# Reading the interface of a plant cytidyltransferase-like protein

One arginine on this target meets four residues of the starting binder, hydrogen bonding to the backbone while side chains settle against it. The target is a cytidyltransferase-like domain-containing protein from flowering plants (Mesangiospermae), and the binder is a 63-residue minibinder.

Target sequence: MQSILEQVELRSVTWLSYCVSHLFRAIANACKVPGTFVPDLIESDVSDEQEREFSEDQELEQLINGEISFKVYPFSKDNSNGERRIILPGSFNPLHEGHLKLLEVATSICGGGYPCFEISAINADKPPLSISQIKDRVKQFEKAGKTIILSNQPYFYKKAEIFPGSAFVIGADTAARLINPKYYDGDYNKMLMILNGCKATGCTFLVGGRNVDGVFKVLDDLDIPEELKDMFITIPEEKFRIDISSTELRKKLGKQ

Starting binder: EMTEDELFEDFIDNPEKYGYSASDAKRFIGLLPNMFSDDYEDFKEEFKEAIREGRKPKLPRRF

Backbone model:
Amino acid sequence: MQSILEQVELRSVTWLSYCVSHLFRAIANACKVPGTFVPDLIESDVSDEQEREFSEDQELEQLINGEISFKVYPFSKDNSNGERRIILPGSFNPLHEGHLKLLEVATSICGGGYPCFEISAINADKPPLSISQIKDRVKQFEKAGKTIILSNQPYFYKKAEIFPGSAFVIGADTAARLINPKYYDGDYNKMLMILNGCKATGCTFLVGGRNVDGVFKVLDDLDIPEELKDMFITIPEEKFRIDISSTELRKKLGKQ
Amino acid sequence: EMTEDELFEDFIDNPEKYGYSASDAKRFIGLLPNMFSDDYEDFKEEFKEAIREGRKPKLPRRF
């Protein structure tokens, strides 16, 4: 007599094992027969681990295809408990001490909150990250004991829609690009419309100083439109100044 | 003669001069205000290396 396992279509063994386990439990309960149920085999640690791994891969596929908007790692941290998110978005290739210090300082300036790193798994100009690439990026944060959000939105105005009321931590160079009409087809009103959309979600930008072409730039160097000024908040230079970059770190490692 | 920084700004302002379609240029320009500091520096350095080597500059790498 063929088992249910032998009749399984091309689905994973983990999913089949889960289904079989629940079927046997239901039959045993209906019969009320003590000792006939095989609980350790059906509800073993192997079944729980296989179910968790299958679920995680499926959620990452859902993220990439747009069925869910974000996923938080570690899983125990996927709820902010009503705290305001303080989000440092980036590629983190690699994550370095400058990133860690910046988010710590930004959170302190906000008087606390829920500090998160964030990576977009989807690029506007390129294919999405593969599952393997995503897992490699997440591993950095696991090793550092930090919370990472994977999102499917590379644009700040879209991030603001999925994380309303959040503070986004950015460099002064990024802030300068956000307010430059040339990146909106030279259309100043289009720029204002998009950025007012961010403001309407309750989001703000915390702006850290950044060395740009030998000149240290800060928020006060920028000509922020008057109606947007309250959305941009300075991270004081005396609290944070980092000159380390992921590019230079990779070059140093690659030379060896 | 233009410096590498001036060439980079020319590339940003006129990607079609560097062999990109109008559609690709428009998507690329729209990404730049959302590009993180480290990614922008990576892009700028890759551009400079391409110019030094006589290669076509690539659109930015992301992650």

That arginine is R177. The binder's second helix lies against it and Y183, then a short loop leads into an acidic third helix facing the target's R210, R250 and K251. All structures and outcomes here are computed rather than measured, and real binding may differ. Mutations are always in the binder, and the starting design is our first lead.

## 1. R27→P/L31→Q/F63→Y

In helix 2, R27 grazes the target's D125 and L31 rests on A124, while the terminal F63 lies against L129. Together, the mutations leave the predicted hold looser than the current lead's.

No reliable pose emerges. Proline may disrupt the helix, and glutamine gives up a nonpolar contact, but their effects cannot be separated.

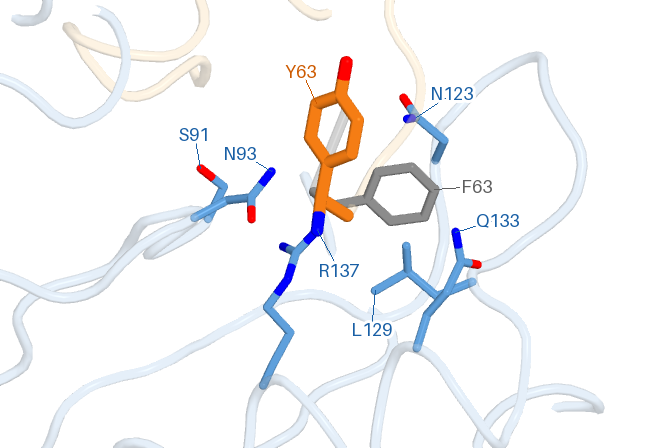
F63→Y near the target's N123, L129 and R137, with the old side chain gray, the new one orange and target residues blue. Only one of the repeated predictions is pictured each time, with dashes for its possible hydrogen bonds; only those that persist from model to model count as bonds in the text.

## 2. L31→R

This time only L31, the leucine on the target's A124, changes. Relative to the current lead, arginine weakens the predicted association.

Its placement is uncertain, but a long, charged side chain is plausibly a poor partner for alanine's small nonpolar surface.

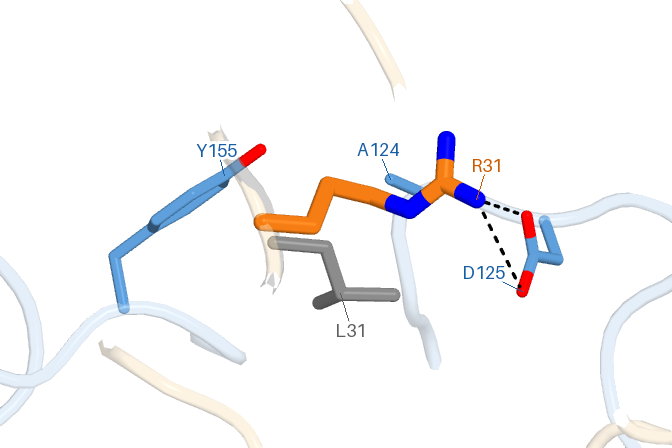
L31→R with the target's A124, D125 and Y155.

## 3. Y40→F

Y40, in helix 3, leans on the target's R177. The model suggests that removing its hydroxyl leaves affinity about where it was.

Phenylalanine makes the same contact, so the ring probably does the work. The lead keeps its tyrosine.

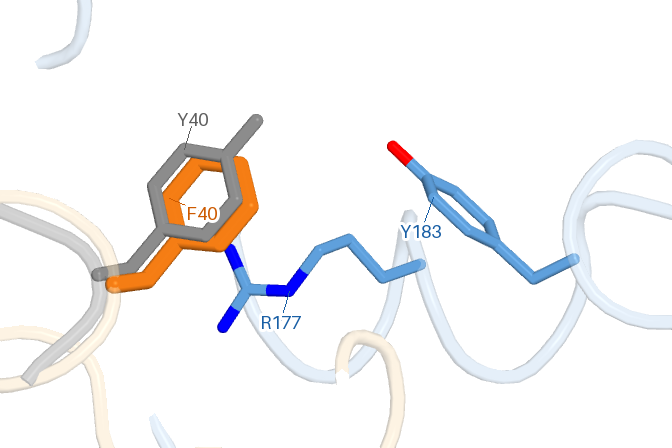
Y40→F beside the target's R177 and Y183.

## 4. L31→G/L32→Y/P33→M

These helix 2 neighbors cover much of the site. L31 touches the target's A124, L32 meets Y183 and bonds to R177 through its backbone, and P33 nestles against R177, L178 and Y183. Here the replacements sharply lower predicted binding.

The variant has no dependable pose. Glycine removes a side chain and the other two add bulk, likely spoiling a close fit.

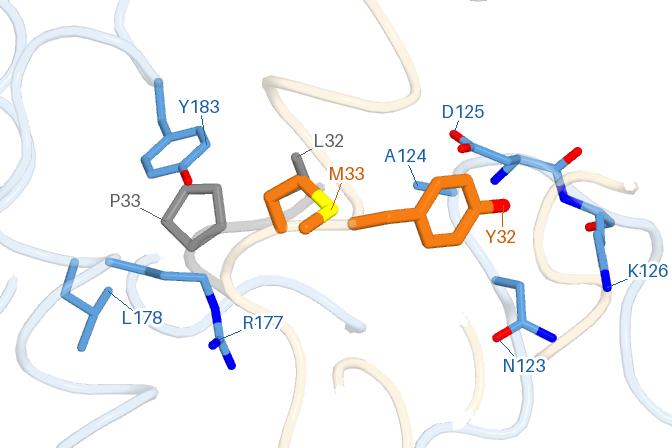
P33→M and L32→Y laid onto the earlier design's pose, near the target's R177, L178 and Y183.

## 5. F36→S/S37→Q/D38→Q

Loop residue F36 sits on the target's P89 and G90. Starting helix 3, S37 hydrogen bonds to D173 and R210, while D38 bonds to H99 and S246 and forms a salt bridge with R210. Under these mutations, predicted binding is much worse.

The model cannot place the binder with confidence. Losing a charge and lengthening two short polar side chains could unravel this network.

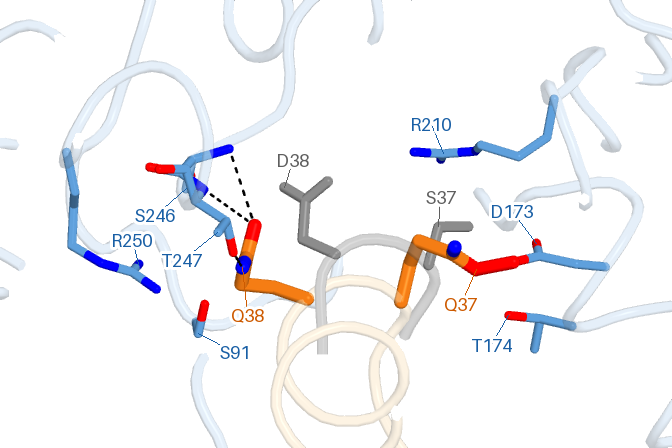
D38→Q and S37→Q among the target's D173, R210 and S246.

## 6. D38→N/R62→Y/F63→D

D38 pairs with the target's R210. In the tail, R62 skims N123, A124 and D125, and F63 touches L129. The trio loosens the predicted hold compared with the current lead.

No trustworthy pose results. Asparagine keeps aspartate's shape without its charge, which may cost the salt bridge, though the tail mutations could matter too.

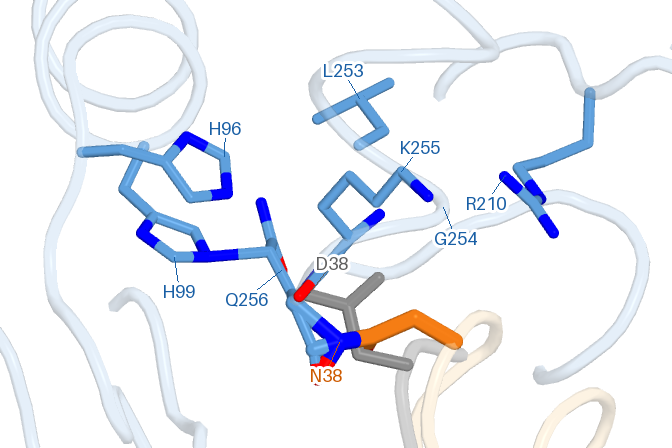
D38→N with target residues including H96, H99 and R210.

## 7. D42→N/E45→Q/R62→K

In helix 3, D42 bonds to the target's T247 and pairs with R250, and E45 pairs with K251. R62 only brushes the N123 loop. Relative to the current lead, the mutations hardly alter the predicted association.

N42 hydrogen bonds to T247 and R250, Q45 grazes K251, and K62 settles on N123. Both salt bridges seem dispensable, unless the new contacts compensate. The lead stays unchanged.

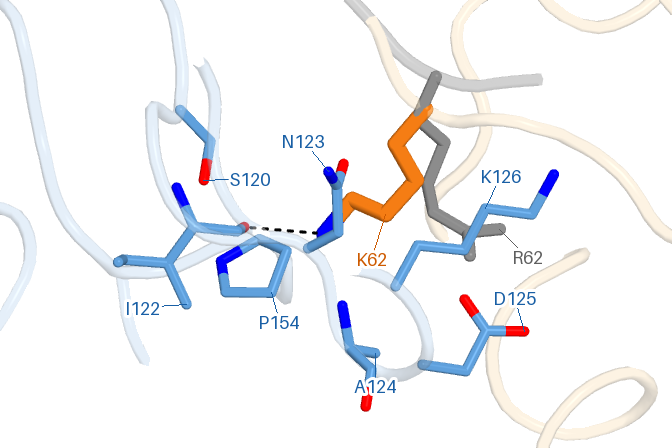
R62→K beside the target's N123, A124 and D125.

## 8. L32→E/M35→F/R62→S

L32 lies on the target's Y183, and both it and loop residue M35 bond to R177 through their backbones. M35 also bonds to T174, while R62 has only glancing contacts. The model suggests that this set leaves affinity far lower than before.

With no credible pose, we can only guess: a charge replacing leucine, or a rigid ring in the loop, might displace that backbone.

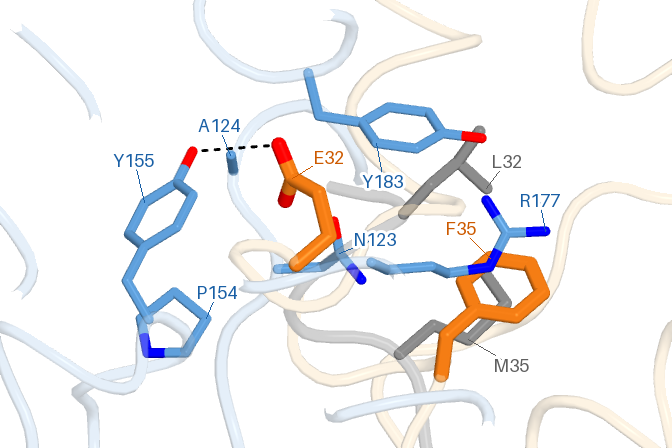
M35→F and L32→E near the target's Y155, R177 and Y183.

## 9. I12→D

I12 reaches from helix 1 to the target's Y183. Here aspartate lowers predicted binding.

The pose becomes uncertain. A short, charged side chain probably cannot replace isoleucine's hydrophobic contact with the ring, and it may also destabilize the binder's own fold.

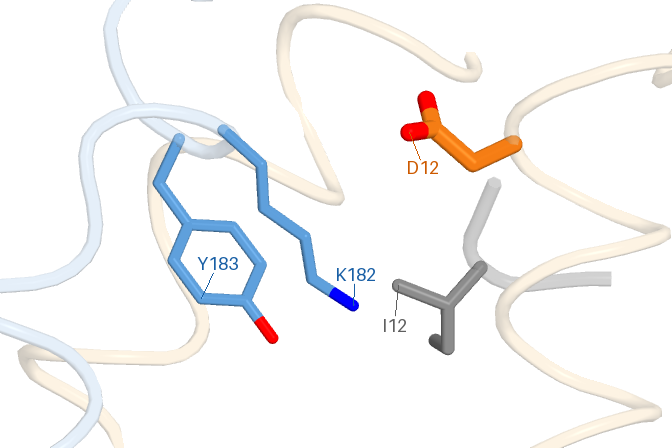
I12→D laid onto the earlier design's pose, beside the target's K182 and Y183.

## 10. E9→Q/I12→V/S37→A

E9 forms a salt bridge with the target's K182, I12 touches Y183, and S37 bonds to D173 and R210. Under these conservative mutations, predicted binding is worse.

Again there is no firm pose. The binder sheds a charge, a methyl group and a hydroxyl, and any of these losses could contribute.

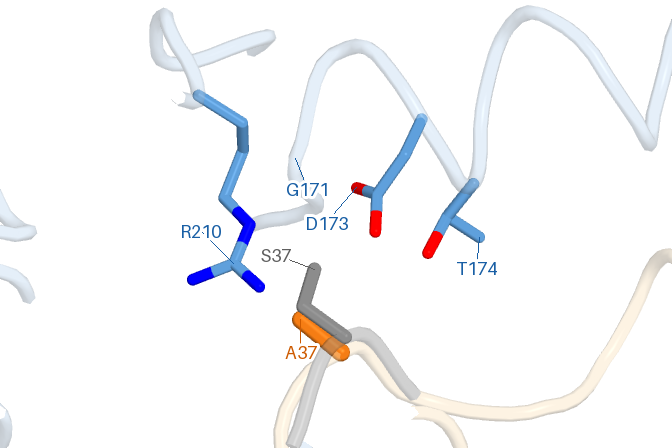
S37→A near the target's D173, T174 and R210.

## 11. F36→P

F36 rests on the target's P89 and G90, just before helix 3. Proline leaves the predicted hold far tighter than the current lead's.

P36 touches the same residues, and the binder's L31 gains a contact with the target's P154, although E41 now approaches the like-charged D173. Proline restricts the backbone and often suits the start of a helix, so it may preshape this turn. This variant becomes the lead.

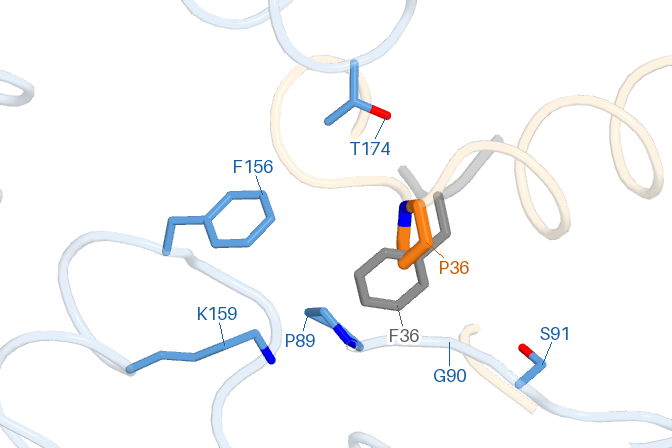
F36→P against the target's P89 and G90.

## 12. G30→A/N34→A/S37→Y

In helix 2, G30 grazes the target's Y155 and Y183, while N34 lies against Y155 and F156 and bonds to the F156 backbone. S37 bonds to D173 and touches R210. Relative to the current lead, the mutations greatly weaken the predicted association.

A30 still skims Y155, but A34 loses F156. Y37 reaches L102, I170 and F240, among others, while giving up D173, and M35 loses its backbone bond to R177. The new packing apparently cannot make up for these lost hydrogen bonds.

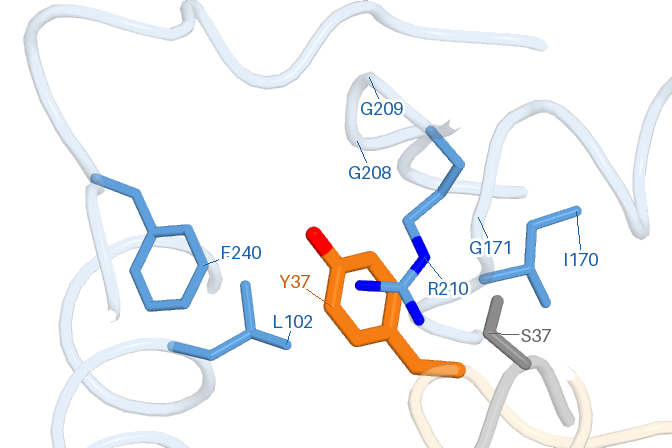
S37→Y among the target's L102, I170, R210 and F240.

## 13. N34→K/P36→E/R61→K

N34 bonds to the target's F156 backbone, P36 sits on P89 and G90, and the tail's R61 brushes N123 and P127. The model suggests that the combination leaves affinity much lower than before.

No convincing pose remains. Two long, charged side chains now face a largely nonpolar patch, and the turn loses its proline; either could explain the drop.

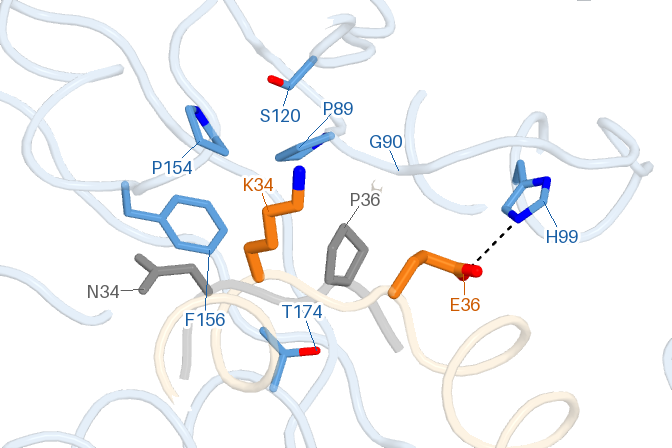
N34→K and P36→E near the target's P89, G90 and F156.

## 14. G30→A/M35→L/L59→W

G30 skims the target's Y155 and Y183, M35 makes backbone bonds to T174 and R177, and L59 grazes D125. Here the mutations raise predicted binding, and all three enter the lead.

A30 and L35 keep the old contacts, while W59 has no consistent partner. Elsewhere, the binder's E9 regains its salt bridge with the target's K182, and K26 meets D185. The mutated residues' contacts do not explain the gain, though alanine may steady helix 2.

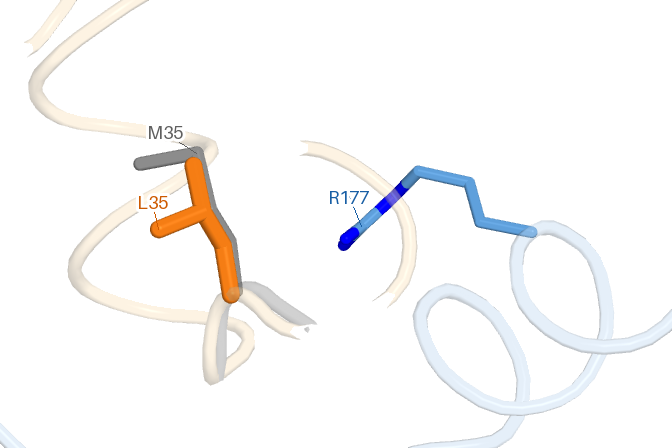
M35→L next to the target's R177.

## 15. R27→K/E46→D/F63→R

In the current lead, R27 brushes the target's Y155, E46 in helix 3 has no lasting contact, and F63 lies against S120, I122 and P154. Under these mutations, predicted binding is better, and all three carry forward.

K27 rests on A124, D46 stays clear of the target, and R63 bonds to N93 and R137 through its backbone, despite approaching the like-charged R250. The binder's D38 and E41 gain contacts around S245, while K26 leaves D185. A repositioned tail may help, but no single mutation can take the credit.

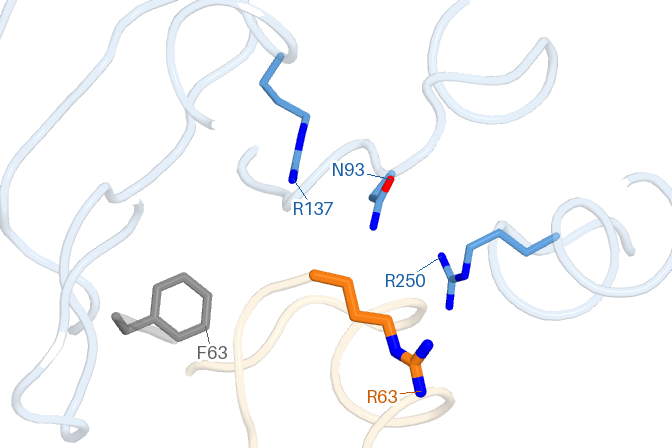
F63→R near the target's N93, R137 and R250, with the old binder laid onto the new pose.

## 16. N34→R/P36→V/R63→T

N34 touches the target's Y155 and bonds to F156, P36 rests on G90, and R63 bonds to N93 and R137. This set leaves the predicted hold far looser than the current lead's.

The pose is unresolved. Arginine may be too long for asparagine's niche, and valine lacks proline's backbone constraint.

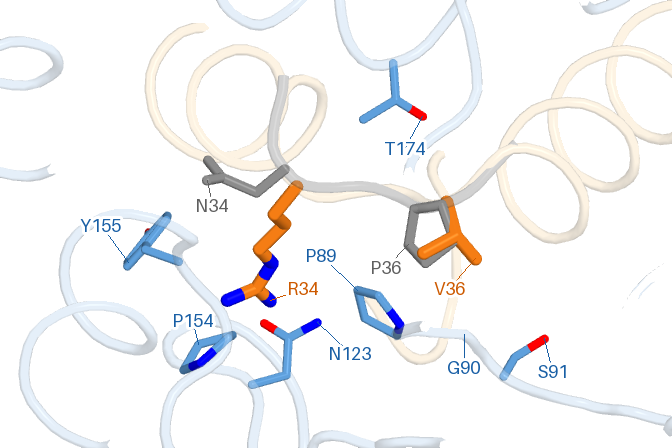
N34→R and P36→V near the target's P89, G90 and Y155.

## What this target wants

The best design comes from trial 15 and carries R27→K/G30→A/M35→L/F36→P/E46→D/L59→W/F63→R. It has a confidently modelled interface and is predicted to bind far better than the start.

Final binder: EMTEDELFEDFIDNPEKYGYSASDAKKFIALLPNLPSDDYEDFKEDFKEAIREGRKPKWPRRR

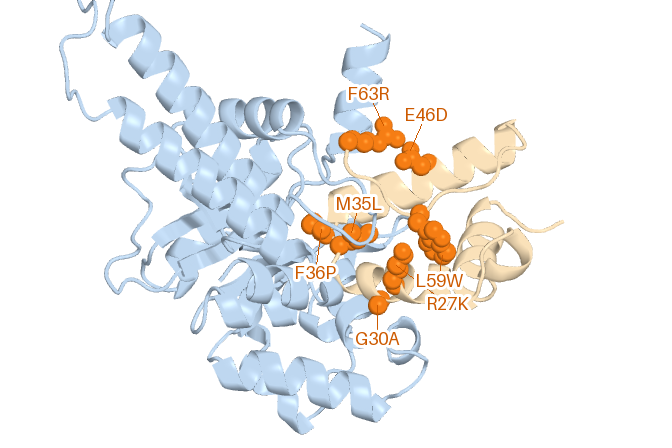
The final complex, with the target pale blue, the binder pale orange and side chains that differ from the start as orange spheres.

The predictions favor a compact central segment in the binder. Leucine at 31 suits the surface around the target's A124 and P154, L32 and P33 cover Y183, and the backbone at 32 and 35 engages R177. Proline at 36, over the target's G90, is the clearest single gain.

They also favor keeping short polar side chains nearby: N34 for the target's F156 backbone, S37 for D173, and D38 for R210 and S246. That evidence comes from combined mutations, so individual roles are less certain. At 40, either tyrosine or phenylalanine serves against R177, and neutral amides at 42 and 45 appear tolerable.

Avoid arginine at 31 and aspartate at 12, each unfavorable on its own in the predictions, and be wary of long or bulky replacements at 32 to 34 and 37.